# Tuning a nanobody against a Caulobacter GAF domain protein

The target is a GAF domain-containing protein from Caulobacter, and the sequence used here may cover just one of its domains. The binder is a 123-residue nanobody.

Target sequence: MFIAQIYPARDVARVAALRRLEILDTPPTVEFDQIAWSAKTLFETSAAFVSFVDEDRQWFKARAGADMVETDRSASFCSHCIAYRNPLWIEDARDDPRVFDNPFVTGAPFIRFYAGAPIRDVDGWLLGTVCVIDTQPRAHDLRLETGLIALAGMASALLGG

Starting nanobody: QVQLVESGGGLAKPGGSLRLSCVATGTSISIYDAGWYRQAPGKDRELVAEINTDGIKPYADSVKGRFTISRDDAKNAVYLQMSDLKSEDTAVYYCNIEKYLPYVPGGGVVDYWGQGTRVTVSS

Co-folded model of the target and the binder:
């Protein structure tokens, strides 16, 4: 299984920026929950998240259609999005060399489709994503991707911008 | 074949300024994200600033407001303007360029590093 690579010294600075926000392990809020539900509704997918990528885990500030609170960072699709530094669209995870053997692809919830857009703080650090997943493949759709980018921008604004 | 050559380091007094340059050969930097890192003796290398291909410029807290990163893709160069220098800025400064390769087995970052330029800030 591939682990998304970020140069260690850069990732130290990124994680420090995330932790300064003091958002990790905080209770759900209406604003972030609305973003996750808007993403799920827009894409008509099984689940959507507002995800933050910490040093060793990904933690979900908001969850729509799923109960998962966090995962190991090594299993995070969103870790590939922040390493890419761009919106990430995986039409079918079984065909993607980064994630085809990911435990959430080969076992429950049997992810096939993933799309994510990066969340940035005011200084430009990439802290996480607004993302959606589904068990059915999805061909790239520029309108939906644009909507996801807009939702990620709203999440970024909530971080203090 | 790809080479990065840093220059512009030297001795400065506290409160002074220096401009570091990093010139690449063997590739075009326009497709890479770029950054400056530094390493003081006995310490780990740390990020100073980066400049992404989209122009976003994260800075380390210790240099924010004092240092400015920039790039000139036509000159194949990355710059670090350092102002209000402090003794804790003393280090060897390294230029880096990198590109994420999303479809390479083993997870792919192509990166290149310069050999560094020394900056000494002393009273």

The site spans helices, loops and a little strand. It mixes arginines (R10, R20, R85, R98, R120) with aromatic residues (F2, Y7, Y84, W125), and the nanobody meets it with its framework as well as its CDR loops. Nanobody positions are numbered sequentially along the chain.

All structures and binding effects here come from computation, not measurement. Each mutant is built from and compared with the template, meaning the best design so far.

## S28→I

Q: Is the S28→I mutant predicted to be a poorer binder than the template?

A: Yes, a poorer binder in the model. Neither serine nor isoleucine makes steady contact with the target from this CDR1 position. Elsewhere, binder P58 stops packing against target G124, but the contacts don't explain the connection. The starting design remains the template.

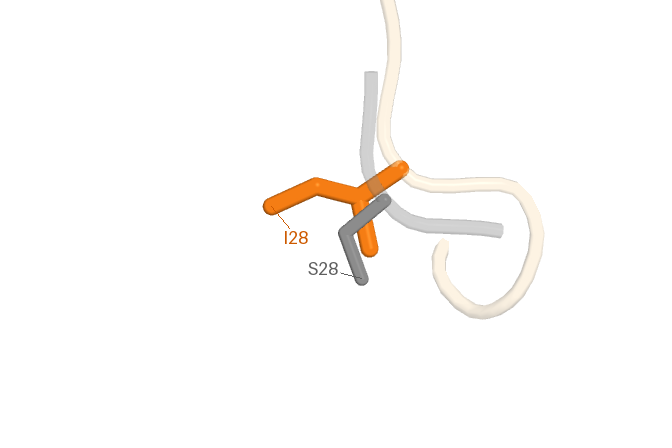
S28→I, with the old side chain gray and the new one orange; target residues, blue in these close-ups, are too distant to appear. Throughout, dashed lines are the polar contacts of just the one model drawn; the text counts only contacts that most of the models share.

## V109→R

Q: What is the predicted binding consequence of V109→R?

A: Improvement. In CDR3, valine only grazes target Q5, whereas arginine packs against target Y7. The longer side chain may help by reaching the aromatic ring, a common partner for arginine. R109 joins the template.

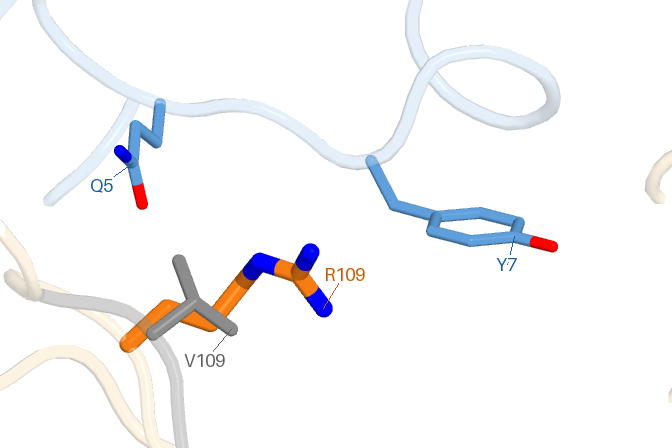
V109→R beside target Q5 and Y7.

## V104→G and R109→I

Q: Is modelled binding better after V104→G and R109→I, or not?

A: Not better; it's worse. Position 109 trades packing on target Y7 for packing on Q5. Position 104, also in CDR3, has no steady contact either way, though glycine could loosen the loop. Either substitution might be responsible, and neither is kept.

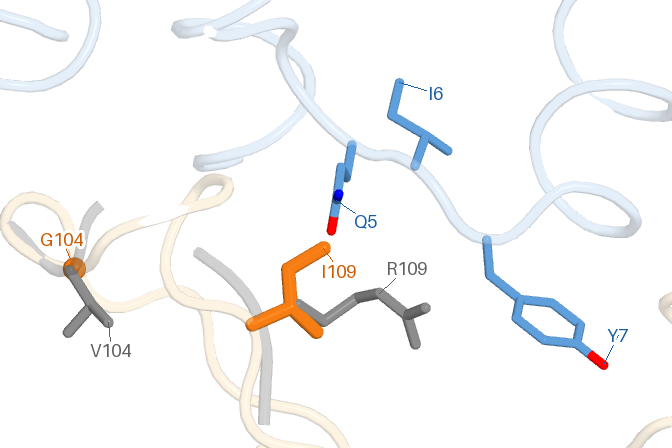
R109→I and V104→G, with target Q5, I6 and Y7.

## E98→A and Y100→S

Q: What would you expect from E98→A and Y100→S?

A: Expect much weaker binding. In the template's CDR3, E98 forms salt bridges with target R10 and R85, while Y100 packs against target A83 and Y84. The mutant cannot be placed reliably on the target. Removing both a complementary charge and an aromatic ring probably costs too much, so the template stands.

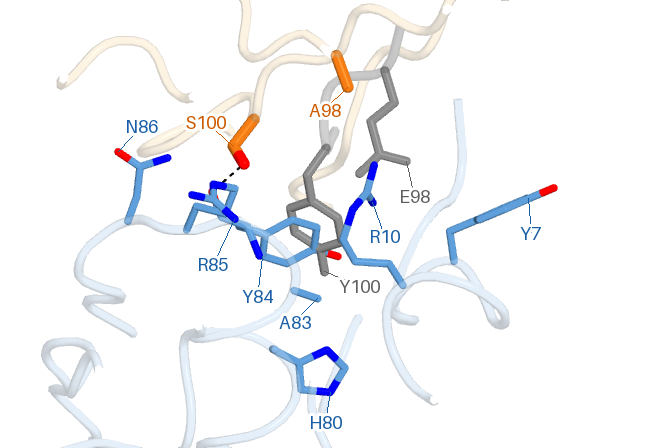
Y100→S and E98→A, with target residues including R10, A83, Y84 and R85.

## I56→T, Y103→G and G106→Y

Q: Is the mutant with I56→T, Y103→G and G106→Y a poorer predicted binder?

A: Yes, the model makes it poorer. In CDR2, threonine 56 keeps isoleucine's packing on target G124 but loses R120. In CDR3, position 103 gives up light contact with target P97 and R98, while Y106 packs on P97 where glycine brushed F2 and Q5.

Binder P102 also loses its backbone hydrogen bond to target R98, and binder R109 approaches the like-charged target R10. Several of these shifts could hurt, and the set is dropped.

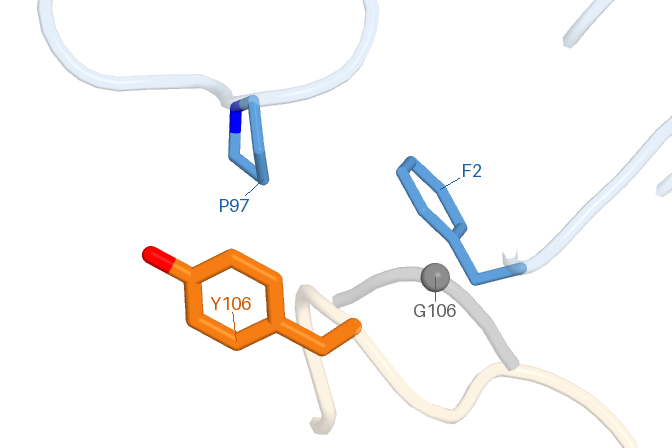
G106→Y near target F2 and P97, with the old binder overlaid on the new pose.

## N52→G, P58→Q and Y103→G

Q: What verdict describes the computed effect of N52→G, P58→Q and Y103→G on binding?

A: Improvement. Glutamine 58 in CDR2 retains proline's packing on target G124 and W125 and adds a hydrogen bond to the G124 backbone, which proline's side chain cannot donate. Meanwhile, position 52 loses its hydrogen bond to target R85, G103 only skims target P97, and binder P102 loses its backbone bond to target R98.

The new bond is a plausible source of the gain, but no mutant isolates it. All three substitutions enter the template.

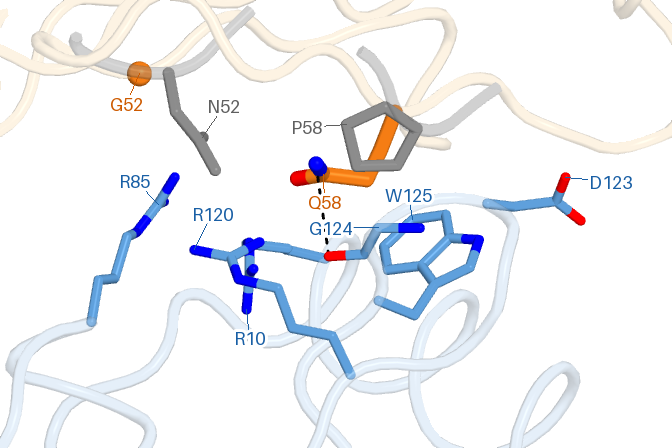
P58→Q and N52→G, with target residues including R85, G124 and W125.

## V104→P and G108→E

Q: Does predicted binding get better with V104→P and G108→E?

A: No, it gets far worse. Position 104 loses its light touch on target P97 and R98, and position 108 shifts from brushing target Q5 to brushing F2. The template's backbone hydrogen bond between binder G106 and target P97 disappears. Adding a proline and removing a glycine both restrict the backbone, which may reshape CDR3. Neither is retained.

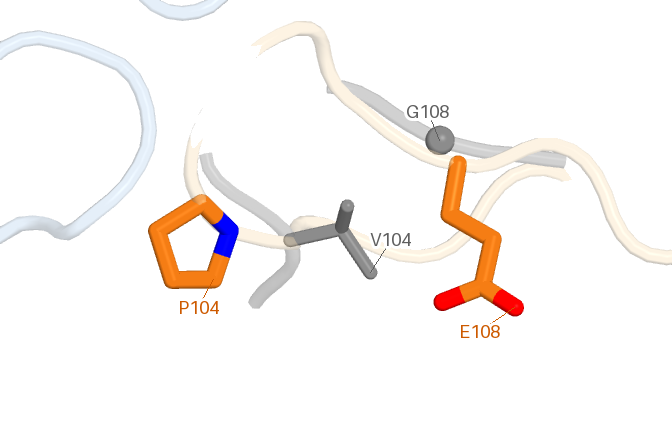
V104→P and G108→E, with the old binder overlaid on the new pose and no target residue near enough to draw.

## D33→R, E50→D and Y100→F

Q: What should we expect if D33→R, E50→D and Y100→F are applied together?

A: Expect far weaker binding, with no trustworthy pose. In the template, D33 in CDR1 pairs with target R85, E50 in CDR2 pairs with R10 and R85, and Y100 packs on target A83, Y84 and R98. The mutant reverses one charge, shortens the other acid and removes tyrosine's hydroxyl. Repulsion from R85 is a likely contributor, though untested alone. The template is unchanged.

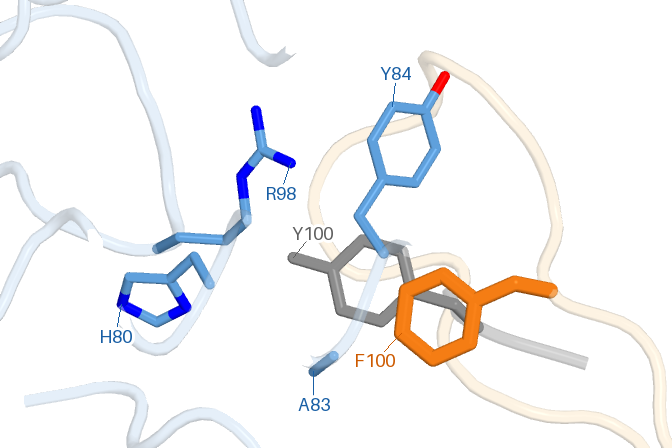
Y100→F beside target H80, A83, Y84 and R98.

## D54→V, Y100→F and G107→K

Q: Do D54→V, Y100→F and G107→K make a poorer binder in the model?

A: Yes, a far poorer predicted binder, and its placement is uncertain. Valine cannot replace the salt bridge from CDR2's D54 to target R120. Lysine adds bulk and positive charge where G107 lightly touches target Q5, H80 and R98. Y100→F again has companions, so the hydroxyl's own importance stays unresolved. All three are discarded.

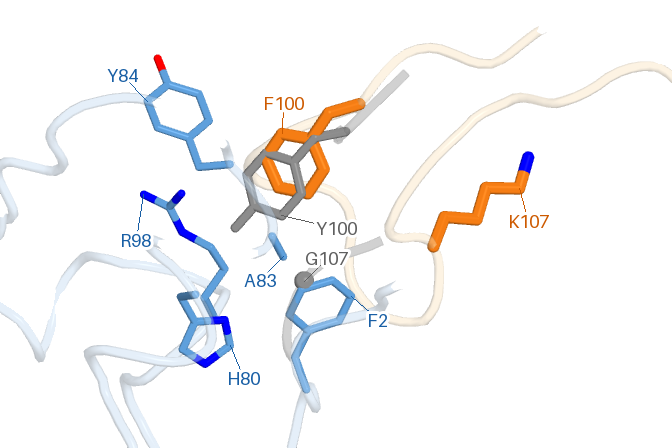
Y100→F and G107→K, with target F2, H80, A83, Y84 and R98.

## E98→K

Q: How would you sum up the predicted binding effect of E98→K?

A: Steep decline. Binder E98 only lightly touches target Y7, R10 and R85 in this template, yet lysine there leaves no dependable pose. A positive charge beside these arginines is probably repelled, so even a lightly contacting residue can be sensitive to charge. Glutamate stays.

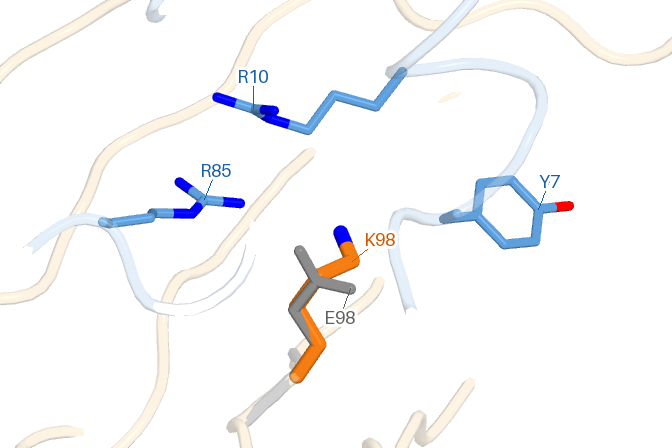
E98→K near target Y7, R10 and R85, with the mutant overlaid on the earlier design's pose.

## Y32→F and R109→L

Q: Is computed binding better after Y32→F and R109→L, or not?

A: Not better; about unchanged. Position 32 in CDR1 has no steady target contact with either ring. Leucine 109 packs on target Q5 and Y7, just as arginine does in this template, suggesting that the contact needs no positive charge. The template keeps Y32 and R109.

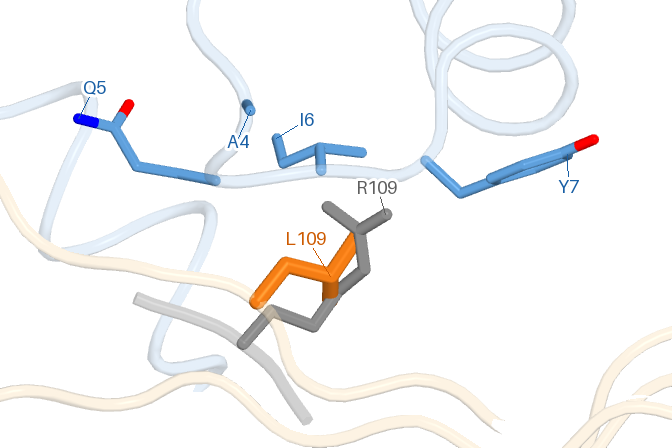
R109→L beside target A4, Q5, I6 and Y7.

## Y100→I, G106→D and R109→E

Q: What would you expect of a mutant carrying Y100→I, G106→D and R109→E?

A: Expect much weaker binding; the model finds no convincing pose. Isoleucine replaces the ring that packs on target A83, Y84 and R98. Aspartate replaces the glycine whose backbone bonds to target P97, and glutamate replaces the arginine lying on Q5 and Y7. Extra acids are apparently no general recipe for this arginine-rich site, though their effect cannot be separated from the lost ring. None is kept.

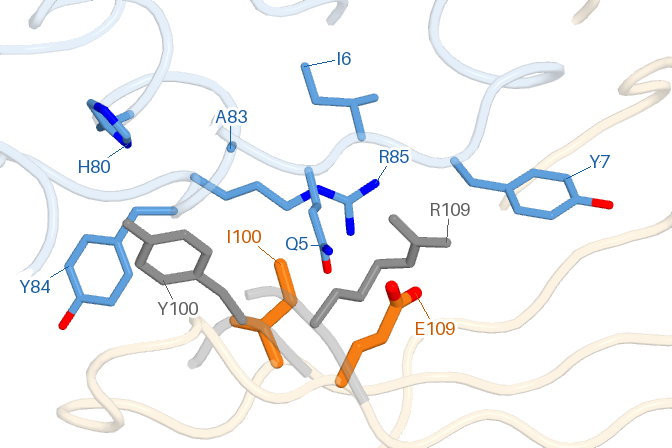
Y100→I and R109→E, with target residues including Q5, Y7, A83 and Y84.

## S28→I and G52→E

Q: Is the mutant with S28→I and G52→E predicted to bind more poorly?

A: No, it is a better binder in the model. Where glycine has no steady contact, E52 packs on target R85 and forms salt bridges with R85 and R120. Binder D54 gives up its own bridge to R120. Binder Y100 and P102 stop packing on target R98, although Y100 gains a hydrogen bond to it.

I28 still makes no steady contact and fared worse alone earlier, so the glutamate is the likelier cause. Both substitutions pass into the template.

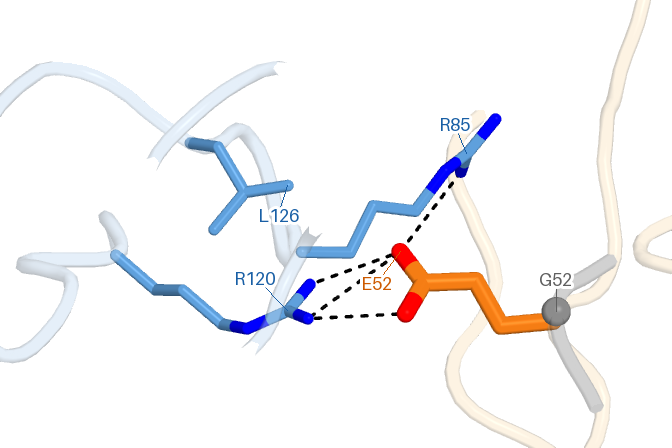
G52→E with target R85, R120 and L126.

## I56→T, Y100→H and P105→V

Q: How does modelled binding respond to I56→T, Y100→H and P105→V?

A: Decline. Histidine 100 still packs on target A83 and Y84, but swaps the hydrogen bond to target R98 for one to the A83 backbone. Position 56 goes from packing on target R120 to grazing R120 and G124. Position 105 leaves target F2 and only brushes P97. The looser packing may explain the result, and the template stands.

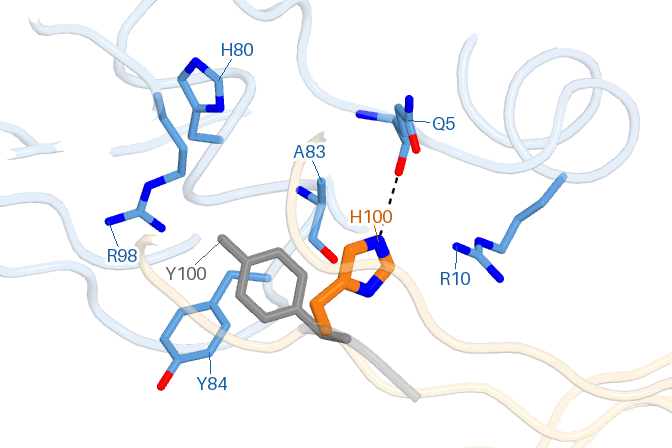
Y100→H with target residues including A83, Y84 and R98.

## Y59→Q, G106→N and R109→K

Q: Is predicted binding better with Y59→Q, G106→N and R109→K?

A: No, it's far worse. Position 59 in CDR2 skims target W125 before and after. G106 lightly touches target F2, I3, Q5, H80, P97 and R98, but asparagine retains only Q5. Lysine 109 merely grazes target Q5 and Y7, where arginine packs on Y7.

Binder Y100 trades its hydrogen bond to target R98 for packing and a backbone bond with Q5, and binder P102 settles on target Y84. CDR3 seems to shift, perhaps because glycine's space is tight. The mutant is set aside.

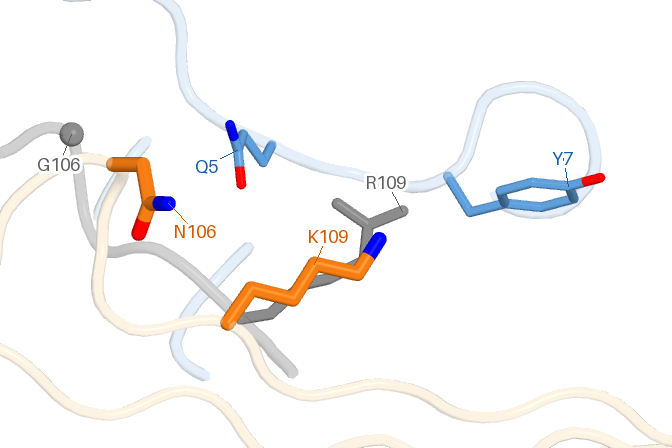
G106→N and R109→K near target Q5 and Y7, with the old binder overlaid on the new pose.

## Y59→I

Q: What would you expect from Y59→I against this target?

A: Expect roughly unchanged binding. Isoleucine, like tyrosine, only brushes target W125, so the ring probably contributes little. Binder L47 gains packing on target A13 without an evident benefit. Y59 stays.

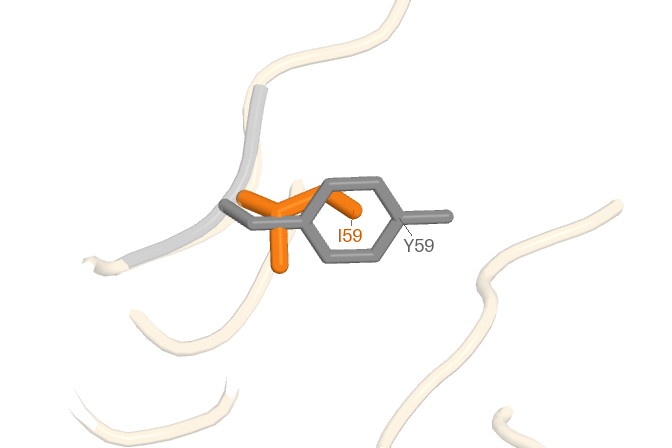
Y59→I, with no target residue close enough to show.

## P102→R, G107→A and R109→S

Q: Is the mutant with P102→R, G107→A and R109→S a poorer predicted binder?

A: Yes, poorer in the model. Proline 102 just touches target R98, while arginine packs on target Y84 and N86 and hydrogen-bonds to N86. However, position 107 loses its light contacts with target Q5, H80 and R98, position 109 leaves target Y7, and binder Y100 loses its bond to target R98. The new contacts apparently fail to offset these losses, so nothing carries forward.

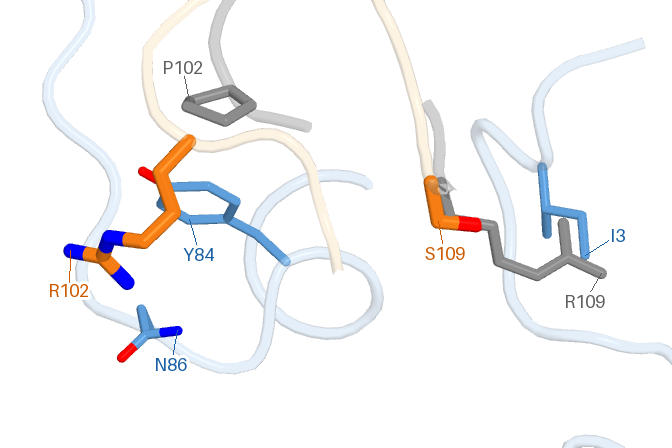
P102→R and R109→S near target I3, Y84 and N86, with the old binder overlaid on the new pose.

## R109→V

Q: What is the computed binding consequence of R109→V?

A: Negligible. Valine gives up the packing on target Y7 and only grazes Q5. Since the opposite substitution helped earlier, arginine's advantage seems to depend on the rest of the design; the contacts don't show why. R109 remains.

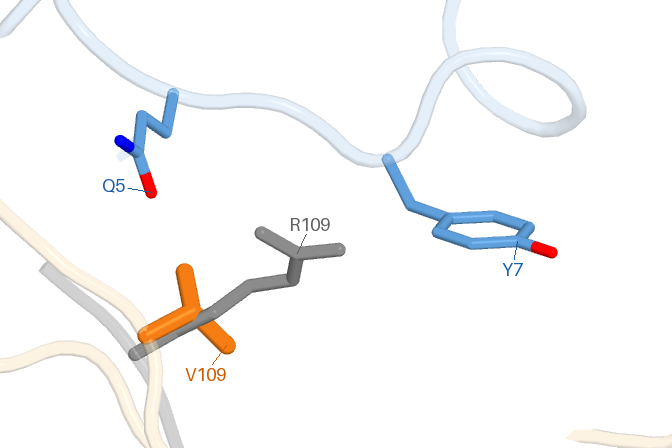
R109→V beside target Q5 and Y7.

## The final design

The best design carries S28→I, N52→E (by way of glycine), P58→Q, Y103→G and V109→R. It is predicted to bind far better than the starting nanobody, with a confidently modelled interface.

Final sequence: QVQLVESGGGLAKPGGSLRLSCVATGTIISIYDAGWYRQAPGKDRELVAEIETDGIKQYADSVKGRFTISRDDAKNAVYLQMSDLKSEDTAVYYCNIEKYLPGVPGGGRVDYWGQGTRVTVSS

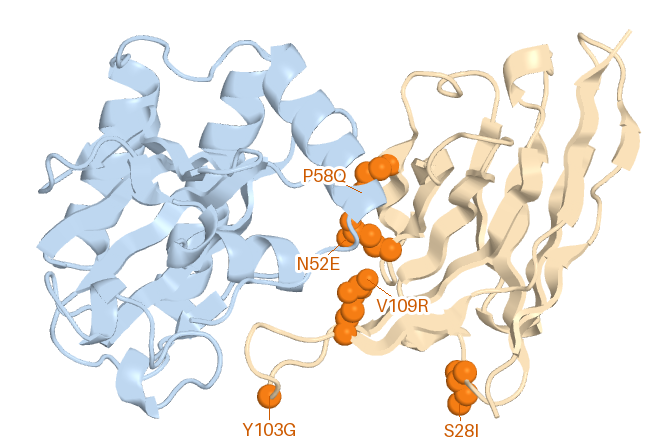
The final complex, with the target pale blue, the binder pale orange and side chains that differ from the start shown as orange spheres.

## What this target wants from a binder

The predictions favor well-placed acids. Binder D33, E50, E52 and E98 gather around target R85, with E50 and E98 also reaching R10 and E52 reaching R120. Avoid positive charge here, most clearly at binder position 98.

Nearby, the models favor isoleucine at 56 against target R120 and a hydrogen-bond donor, glutamine, at 58 against the G124 backbone. In CDR3, they favor tyrosine at 100, packing on target A83 and Y84 and bonding to R98, with P105 on target F2. Every mutant that replaces Y100 or a glycine at 106 to 108 is predicted to bind worse, so these are best left alone, although all this evidence comes from combined substitutions. Positions 59 and 109 look more forgiving.

The framework supplies the rest: binder Y37 and W113 pack on target Y7, L47 packs on R10 and W125, and D61 and K64 pair with target R20 and D123. These positions are never varied, so the case for their nonpolar packing and complementary charges rests on the modelled structure alone.